# Fitting a minibinder to a UPF0301 protein

How does a small helical protein grip a surface that mixes oily side chains with charged ones? This site on a UPF0301 protein from Verrucomicrobiota presents a helix bearing aromatic rings and a methionine, flanked by loops containing proline, histidine and arginine. A binder must cover nonpolar surface without crowding it or stranding a charge away from water.

The target sequence: MREPDSTTAPLAGSFLISHPGLLDPNFRRTVIILPDHSAKDGSFGFILNRPTGRVVGDLLGNKPLGQLSRVPVLSGGPVGADQLILAAFRWHPQTKKLECRHHIALEEAESLAAKQHHTVRAFAGYAGWSAGQLDAELAQRSWLVRQADDQEVLELSRAPQMWRDLTSGFGPWFRMVAEAPDDPSLN

The starting binder, 66 residues long: RPMTIYERARREASPATRRKFYRLLIEGLYEEADREEEASGDSSPEAYARAERILSDLLARLLAQE

Computed backbone of the complex, before any changes:
């Protein structure tokens, strides 16, 4: 069962879900994993629901990549979009935490991509917030915040519906608005 | 099956009316977020039906203003 608004939850390790009124094309209808958050040093995260349709092998084809060659590439955010960042995720069912190891080396990512307990992703770019910026955006209600219930946000087949599914869990009004067409004013 | 409110807005409303309708939905959503922080979220079928009726009435009023 999905909990309603959990603004009291710790931010590090949480998901940010863009508010339906956030129209910035970099972030509208996005779901972001936030591995690190510091009011003093800032924060960064990865968009989980914008797969590029490419795999690492498409981009790094002149190295022996093993299992890494099939790792999906996602558009992780606007900062450093020409950089590829490797990350490994592990779901811990007993603590209900989604562990994220980010900026891992190519060889470590290849090794983890072969393992059942890990999900490896490559991100072109990331989302970044300077000191105080995310806290201000939360105060302006640019983001809905929740903790993971399981590792479902890692399922790429769910990327097209992920934002709608998660937003709908925040209440009837969120559900109604999340069902709205992407660009209703143009038709 | 009944037409969704969004199908109705697309079929019946001018583009300007649709933009106003969606803007008002978003503004109302900010107001509901404040209220839901103060109370447990209500996701019962009755709460969903209430929200849908309110939005349907809003669209009807905007259409009448065209």
């Amino acid at each position: 069962m999905r909990e309603p608004d959990s603004t009291t939850a710790p931010l590090a390790g949480s998901f940010l879900i863009s508010h339906p009124g956030l129209l910035d094309p970099n972030f509208r209808r996005t779901v972001i994993i936030l591995p690190d958050h510091s009011a003093k040093d800032g924060s960064f995260g990865f968009i989980l629901n914008r797969p590029t349709g490419r795999v690492v092998g498409d981009l790094l084809g002149n190295k022996p990549l093993g299992q890494l060659s099939r790792v999906p590439v996602l558009s992780g955010g606007p900062v450093g979009a020409d950089q590829l960042i490797l990350a490994a995720f592990r779901w811990h069912p007993q603590t209900k935490k989604l562990e994220c190891r980010h900026h891992i080396a190519l060889e470590e990512a290849e090794s983890l991509a072969a393992k059942q307990h890990h999900t490896v992703r490559a991100f072109a770019g990331y989302a970044g917030w300077s000191a105080g910026q995310l806290d201000a955006e939360l105060a302006q209600r640019s983001w809905l915040v929740r903790q993971a219930d399981d590792q479902e946000v890692l399922e790429l087949s769910r990327a097209p519906q992920m934002w709608r599914d998660l937003t709908s869990g925040f209440g009837p009004w969120f559900r109604m608005v999340a069902e709205a067409p992407d660009d209703p004013s143009l038709n | 099956r009944p037409m969704t409110i969004y199908e109705r807005a697309r079929r019946e409303a001018s583009p300007a009316t649709r933009r106003k309708f969606y803007r008002l939905l978003i503004e109302g959503l900010y107001e509901e977020a404040d209220r839901e922080e103060e109370a447990s979220g209500d996701s019962s079928p009755e709460a969903y039906a209430r929200a849908e009726r309110i939005l349907s009435d809003l669209l009807a009023r905007l259409l009448a203003q065209e």

Every structure and change in binding here is computed rather than measured. Mutations always refer to the binder, and each variant is built on and compared with the running best, initially the starting design.

## The target helix and its neighboring loops

Where does Y6R with E32D belong: stronger binder, weaker binder, or no change? Weaker, by prediction. Binder Tyr6 ordinarily hydrogen-bonds to the backbone of target Met176 and lies against that residue, Glu179, Ala180 and Pro181, while binder Glu32 meets target Trp173. The variant cannot be placed reliably, so blaming the lost ring is only an inference.

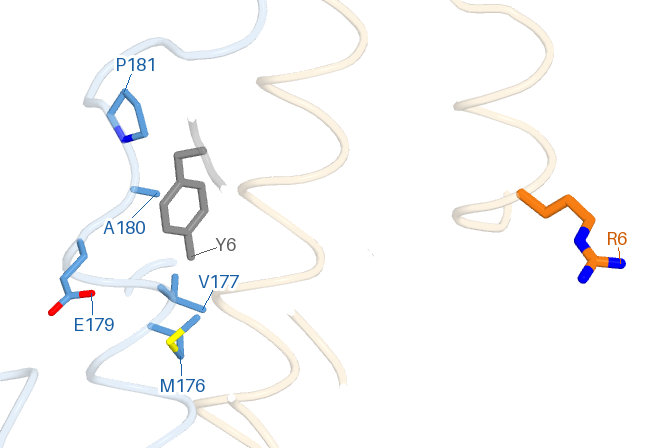
Y6R overlaid on the earlier pose, with the old side chain gray, the new one orange and target residues, including Met176 and Pro181, blue. Only one of the repeated predictions is pictured each time, with dashes for its possible hydrogen bonds; the text follows the consensus of the predictions, so the two can differ.

With I26L and I54V, does the binder become less sticky? No, it is predicted to be about equally sticky. Binder Leu26 keeps target Pro20 but loses Gly21, and the smaller Val54 still reaches target Trp173. Both positions seem to tolerate a similar hydrocarbon, but neither mutation is kept.

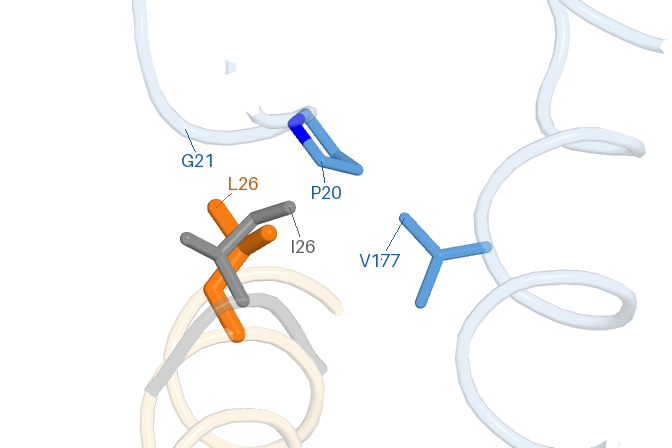
I26L beside target Pro20, Gly21 and Val177.

Will the target be bound less tightly after R18L and D34G? No, about equally tightly in the model, so the running best stands. Binder Leu18 rests on target Leu186, which arginine only grazed, while Gly34 gives up a salt bridge to target Arg141. The gain and loss may cancel, or both may be minor.

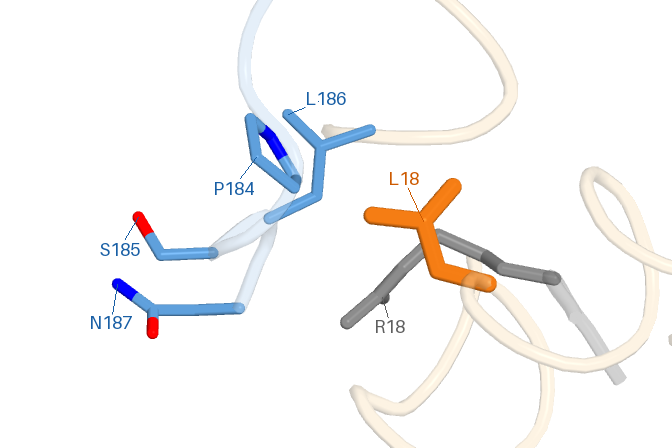
R18L near target Pro184 and Leu186.

How would you rate E32I with A47M: helps, hurts, or neutral? It hurts predicted binding. Beforehand, binder Glu32 lies against target Trp173 and binder Ala47 just reaches target Pro172. Methionine might be too long there, but no dependable structure shows this.

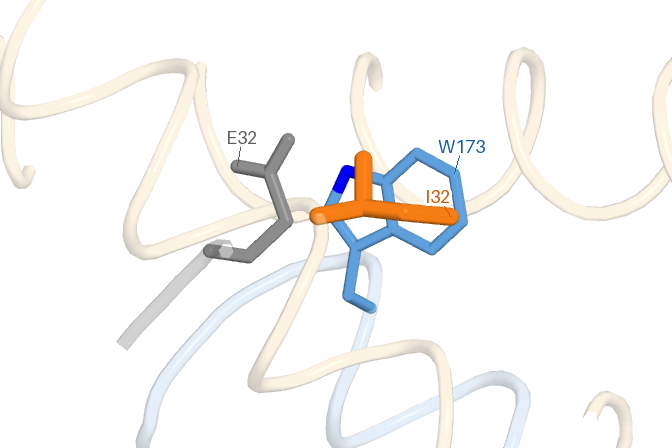
E32I overlaid on the earlier pose beside target Trp173.

Is the effect of R10S with E52F on affinity positive, negative, or null? The computed effect is negative, and the binder's placement becomes uncertain. Binder Arg10 has no lasting contact to lose, whereas Glu52 sits against target Met176, where a rigid ring may fit poorly.

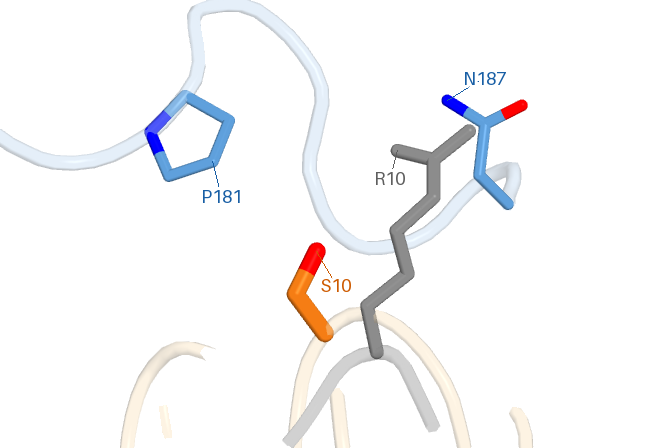
R10S overlaid on the earlier pose, with target Pro181 and Asn187.

Does I26L with Y30H damage the interface? No, predicted binding holds, though the pair is not kept. Binder Leu26 again loses target Gly21, and binder His30 retains tyrosine's contact with target His19 but not Arg141. A smaller ring appears adequate.

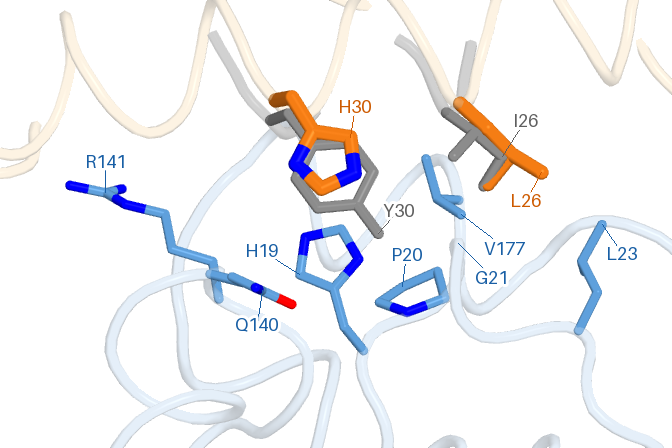
I26L and Y30H near target His19, Pro20, Gly21 and Arg141.

Does Y22I with Y30R make a stronger binder, a weaker one, or neither? A weaker one is predicted, with no trustworthy arrangement of the complex. Two binder rings disappear: Tyr22 from target Ala180 and Pro181, and Tyr30 from target His19 and Arg141. The new arginine might also repel target Arg141.

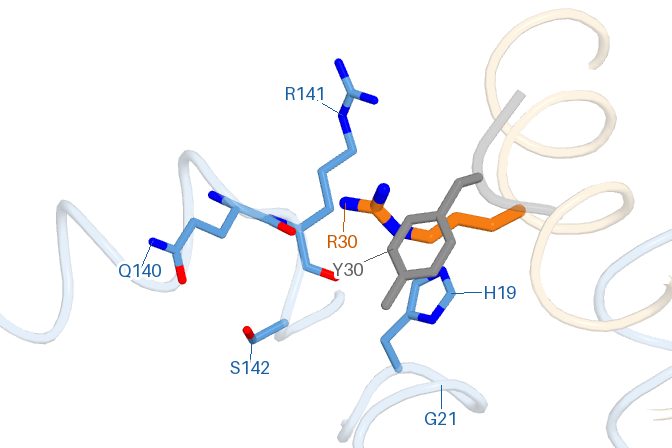
Y30R overlaid on the earlier pose near target His19 and Arg141.

## Around target Trp173

Do E32I and A51V leave the binder less sticky? No, it is modelled as stickier and becomes the running best. Binder Val51 nestles against target Pro172, Trp173 and Met176, which alanine scarcely reached. Binder Ile32 preserves the contact with target Trp173, although binder Tyr22 loses target Ala180. Valine's two extra carbons plausibly fill a gap, but the pairing prevents assigning credit.

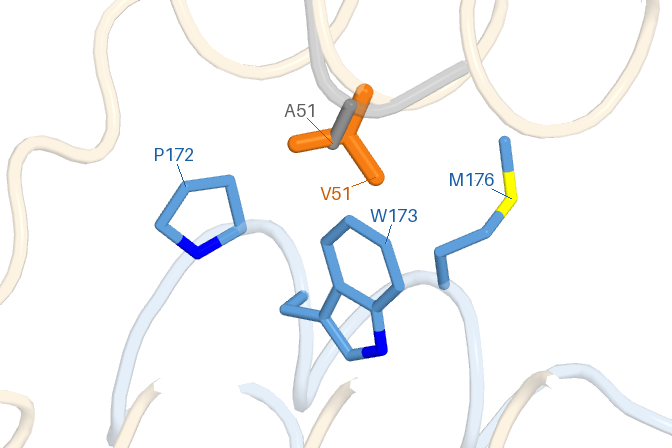
A51V beside target Pro172, Trp173 and Met176.

Is the target held less tightly after Y6M and L29Y? Yes, far less tightly, according to the prediction. Methionine lacks the hydroxyl that binder Tyr6 offers the target backbone. Binder Leu29 sits among target His19, Pro20, Trp173 and Phe174, where tyrosine may be too bulky. Without a reliable bound structure, both explanations remain tentative.

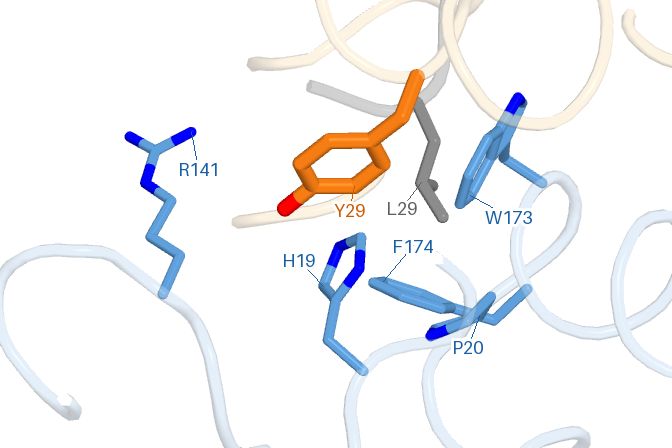
L29Y among target His19, Pro20, Trp173 and Phe174.

Is L25M with G28L helpful, harmful, or neutral? It greatly helps predicted binding, and both mutations join the running best. Binder Leu25 made a backbone hydrogen bond to target Trp173; Met25 instead lies against target Val177. Binder Leu28 covers part of target Trp173, which glycine hardly met. Together they probably shield more nonpolar surface from water.

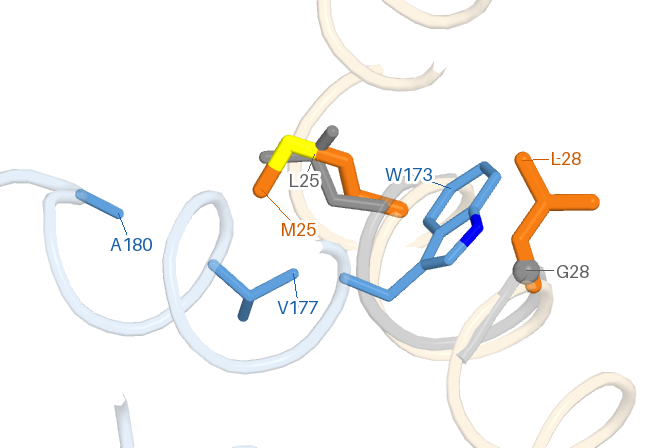
L25M and G28L with target Trp173, Val177 and Ala180.

## The Pro181 edge of the target site

Do Y22I and I32W have a positive, negative, or null effect on affinity? Negative, in the calculation. Binder Tyr22 now spans target Pro181 and Leu186, whereas isoleucine only brushes target Ala180. Binder Trp32 still meets target Trp173, to which binder Glu36 gains a hydrogen bond, but binder Ile26 loses target Pro20. The shorter reach at position 22 is a plausible cause.

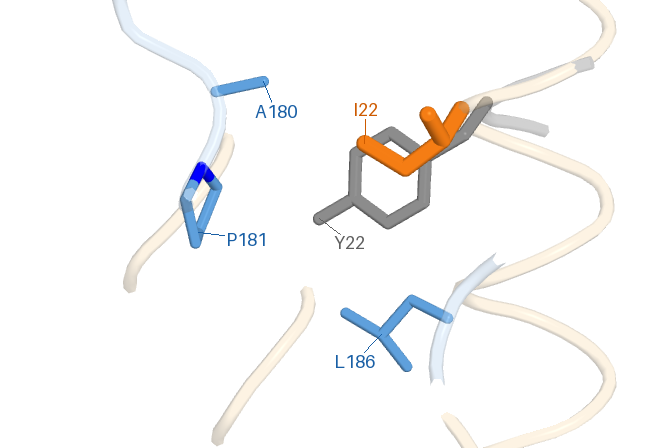
Y22I near target Ala180, Pro181 and Leu186.

Would Y6W with A33L damage the interface? Yes, predicted binding suffers badly. Binder Trp6 loses tyrosine's hydrogen bond and its contact with target Glu179. Binder position 33 goes from skimming target Arg141 to resting on Phe174. The binder shifts, bringing its Ala9 and Arg10 onto target Pro181 while its Tyr22 leaves target Pro181 and Leu186. New contacts apparently need not repay displaced ones.

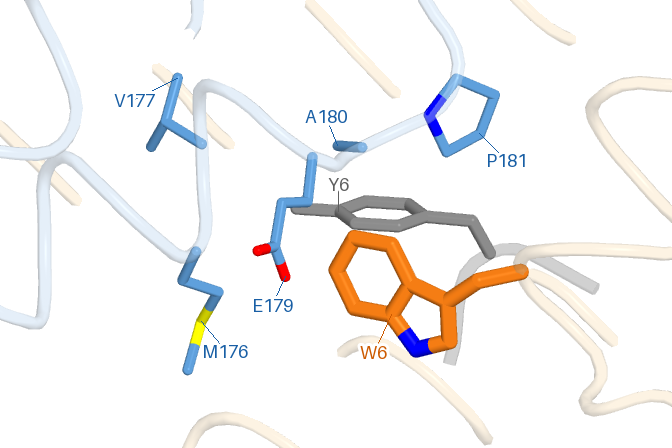
Y6W beside target Met176, Glu179 and Pro181.

Which bin takes Y22V with L55S: stronger, weaker, or unchanged? Much weaker, as computed, and with no settled pose. Valine probably cannot span target Pro181 and Leu186 as binder Tyr22 does, and small, polar serine seems a poor substitute for binder Leu55 against target Trp173 and Met176.

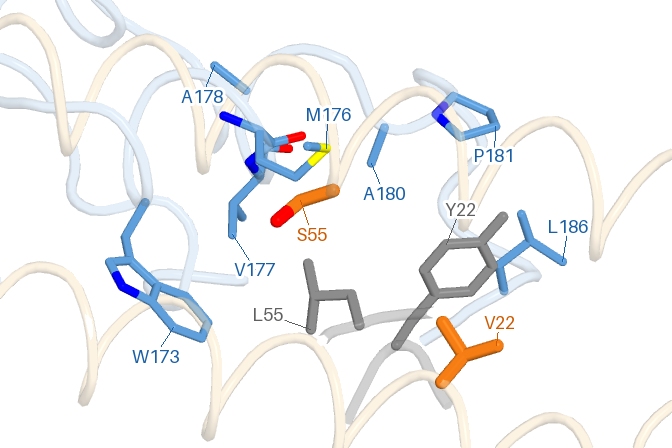
Y22V and L55S overlaid on the earlier pose, with target Trp173, Met176, Pro181 and Leu186.

Is the binder less sticky with Y6V and Y30S? Yes, far less in the model. Of the former partners of binder Tyr6, valine keeps only target Glu179. Binder Ser30 loses the hydrogen bond that Tyr30 now makes to target His19. The pose shifts, and binder Met25 and Leu28 leave the target helix, suggesting that one or both tyrosines help position the binder.

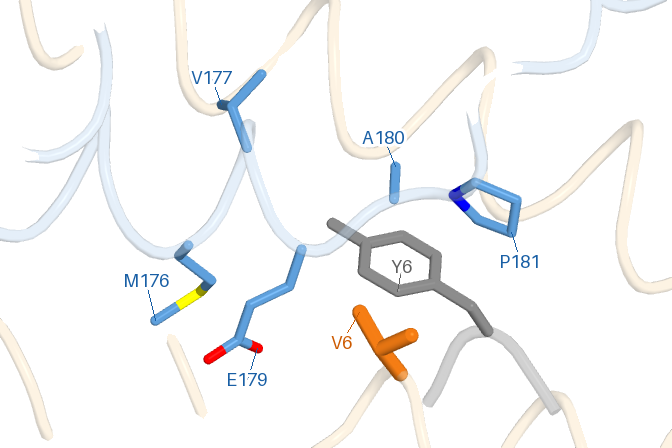
Y6V near target Met176, Glu179 and Pro181.

## The target helix from Pro172 to Val177

Will V51F and L55I loosen the grip on the target? Yes, the expected grip is far looser. Binder Val51 and Leu55 share target Trp173 and Met176. Phenylalanine may overfill that space, and isoleucine branches closer to the backbone than leucine, but the variant's placement is too uncertain to show what goes wrong.

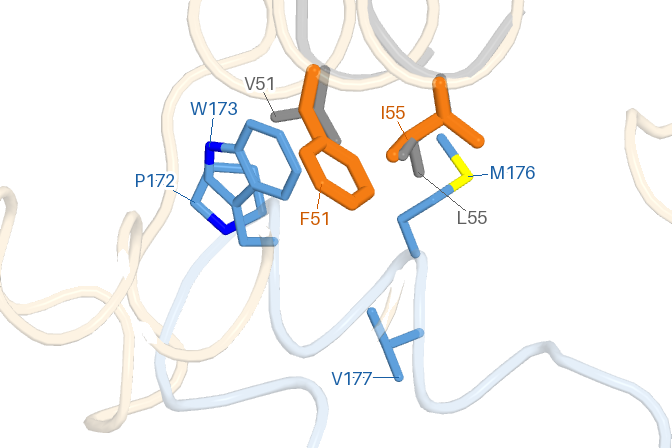
V51F and L55I overlaid on the earlier pose beside target Pro172, Trp173 and Met176.

Does L29F with E38D help, hurt, or do neither? It hurts predicted binding severely. Binder position 38 has no steady target contact either way, and Phe29 keeps all of leucine's partners, so the direct contacts do not explain it. Elsewhere, binder Ile26 loses target Pro20, and binder Tyr22 trades target Leu186 for Pro184, hinting that the larger ring disturbs the fit.

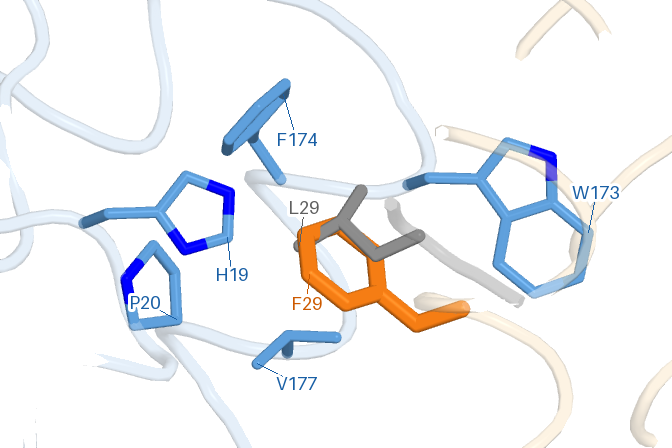
L29F among target His19, Pro20, Trp173, Phe174 and Val177.

Is the effect of I32E with S43D positive, negative, or null? Positive for predicted affinity, and both are kept. The restored binder Glu32 meets target Trp173 as isoleucine did, and Asp43, in a binder loop, grazes target Pro172 where serine had no steady contact. Binder Ala33 gains target Phe174, while binder Tyr6 stops leaning on target Met176 but keeps the hydrogen bond. These small changes leave the gain unexplained.

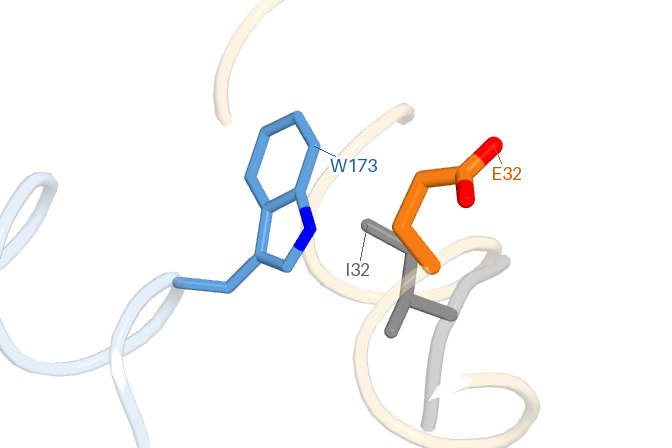
I32E beside target Trp173.

## What the whole site asks of a binder

The best design overall carries L25M, G28L, S43D and A51V, and is predicted to bind far better than the start.

Its sequence: RPMTIYERARREASPATRRKFYRLMIELLYEEADREEEASGDDSPEAYARVERILSDLLARLLAQE

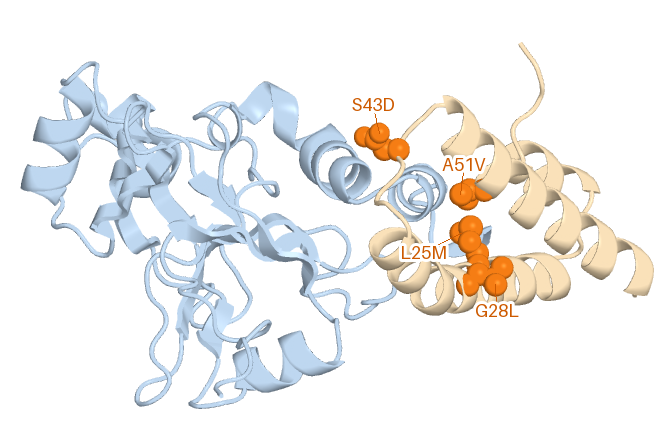
The whole complex, with the target pale blue, the binder pale orange and side chains that differ from the start as orange spheres.

The predictions favor medium-sized nonpolar side chains against the target helix. Binder Met25 covers target Val177, while binder Leu28, Leu29, Val51, Ile54 and Leu55 surround target Trp173. Position 32 can meet that ring with glutamate and need not be hydrophobic.

Around this core, they favor binder Tyr6 for its hydrogen bond to the backbone of target Met176, binder Tyr22 across target Pro181 and Leu186, and tyrosine or histidine at binder position 30 beside target His19. The salt bridge to target Arg141 appears dispensable, at least alongside R18L.

Because the mutations come in pairs, the warnings are inferences. The predictions favor leaving binder Tyr6 and Tyr22 in place, and avoiding aromatic bulk at positions 29 and 51 or a small polar side chain at 55.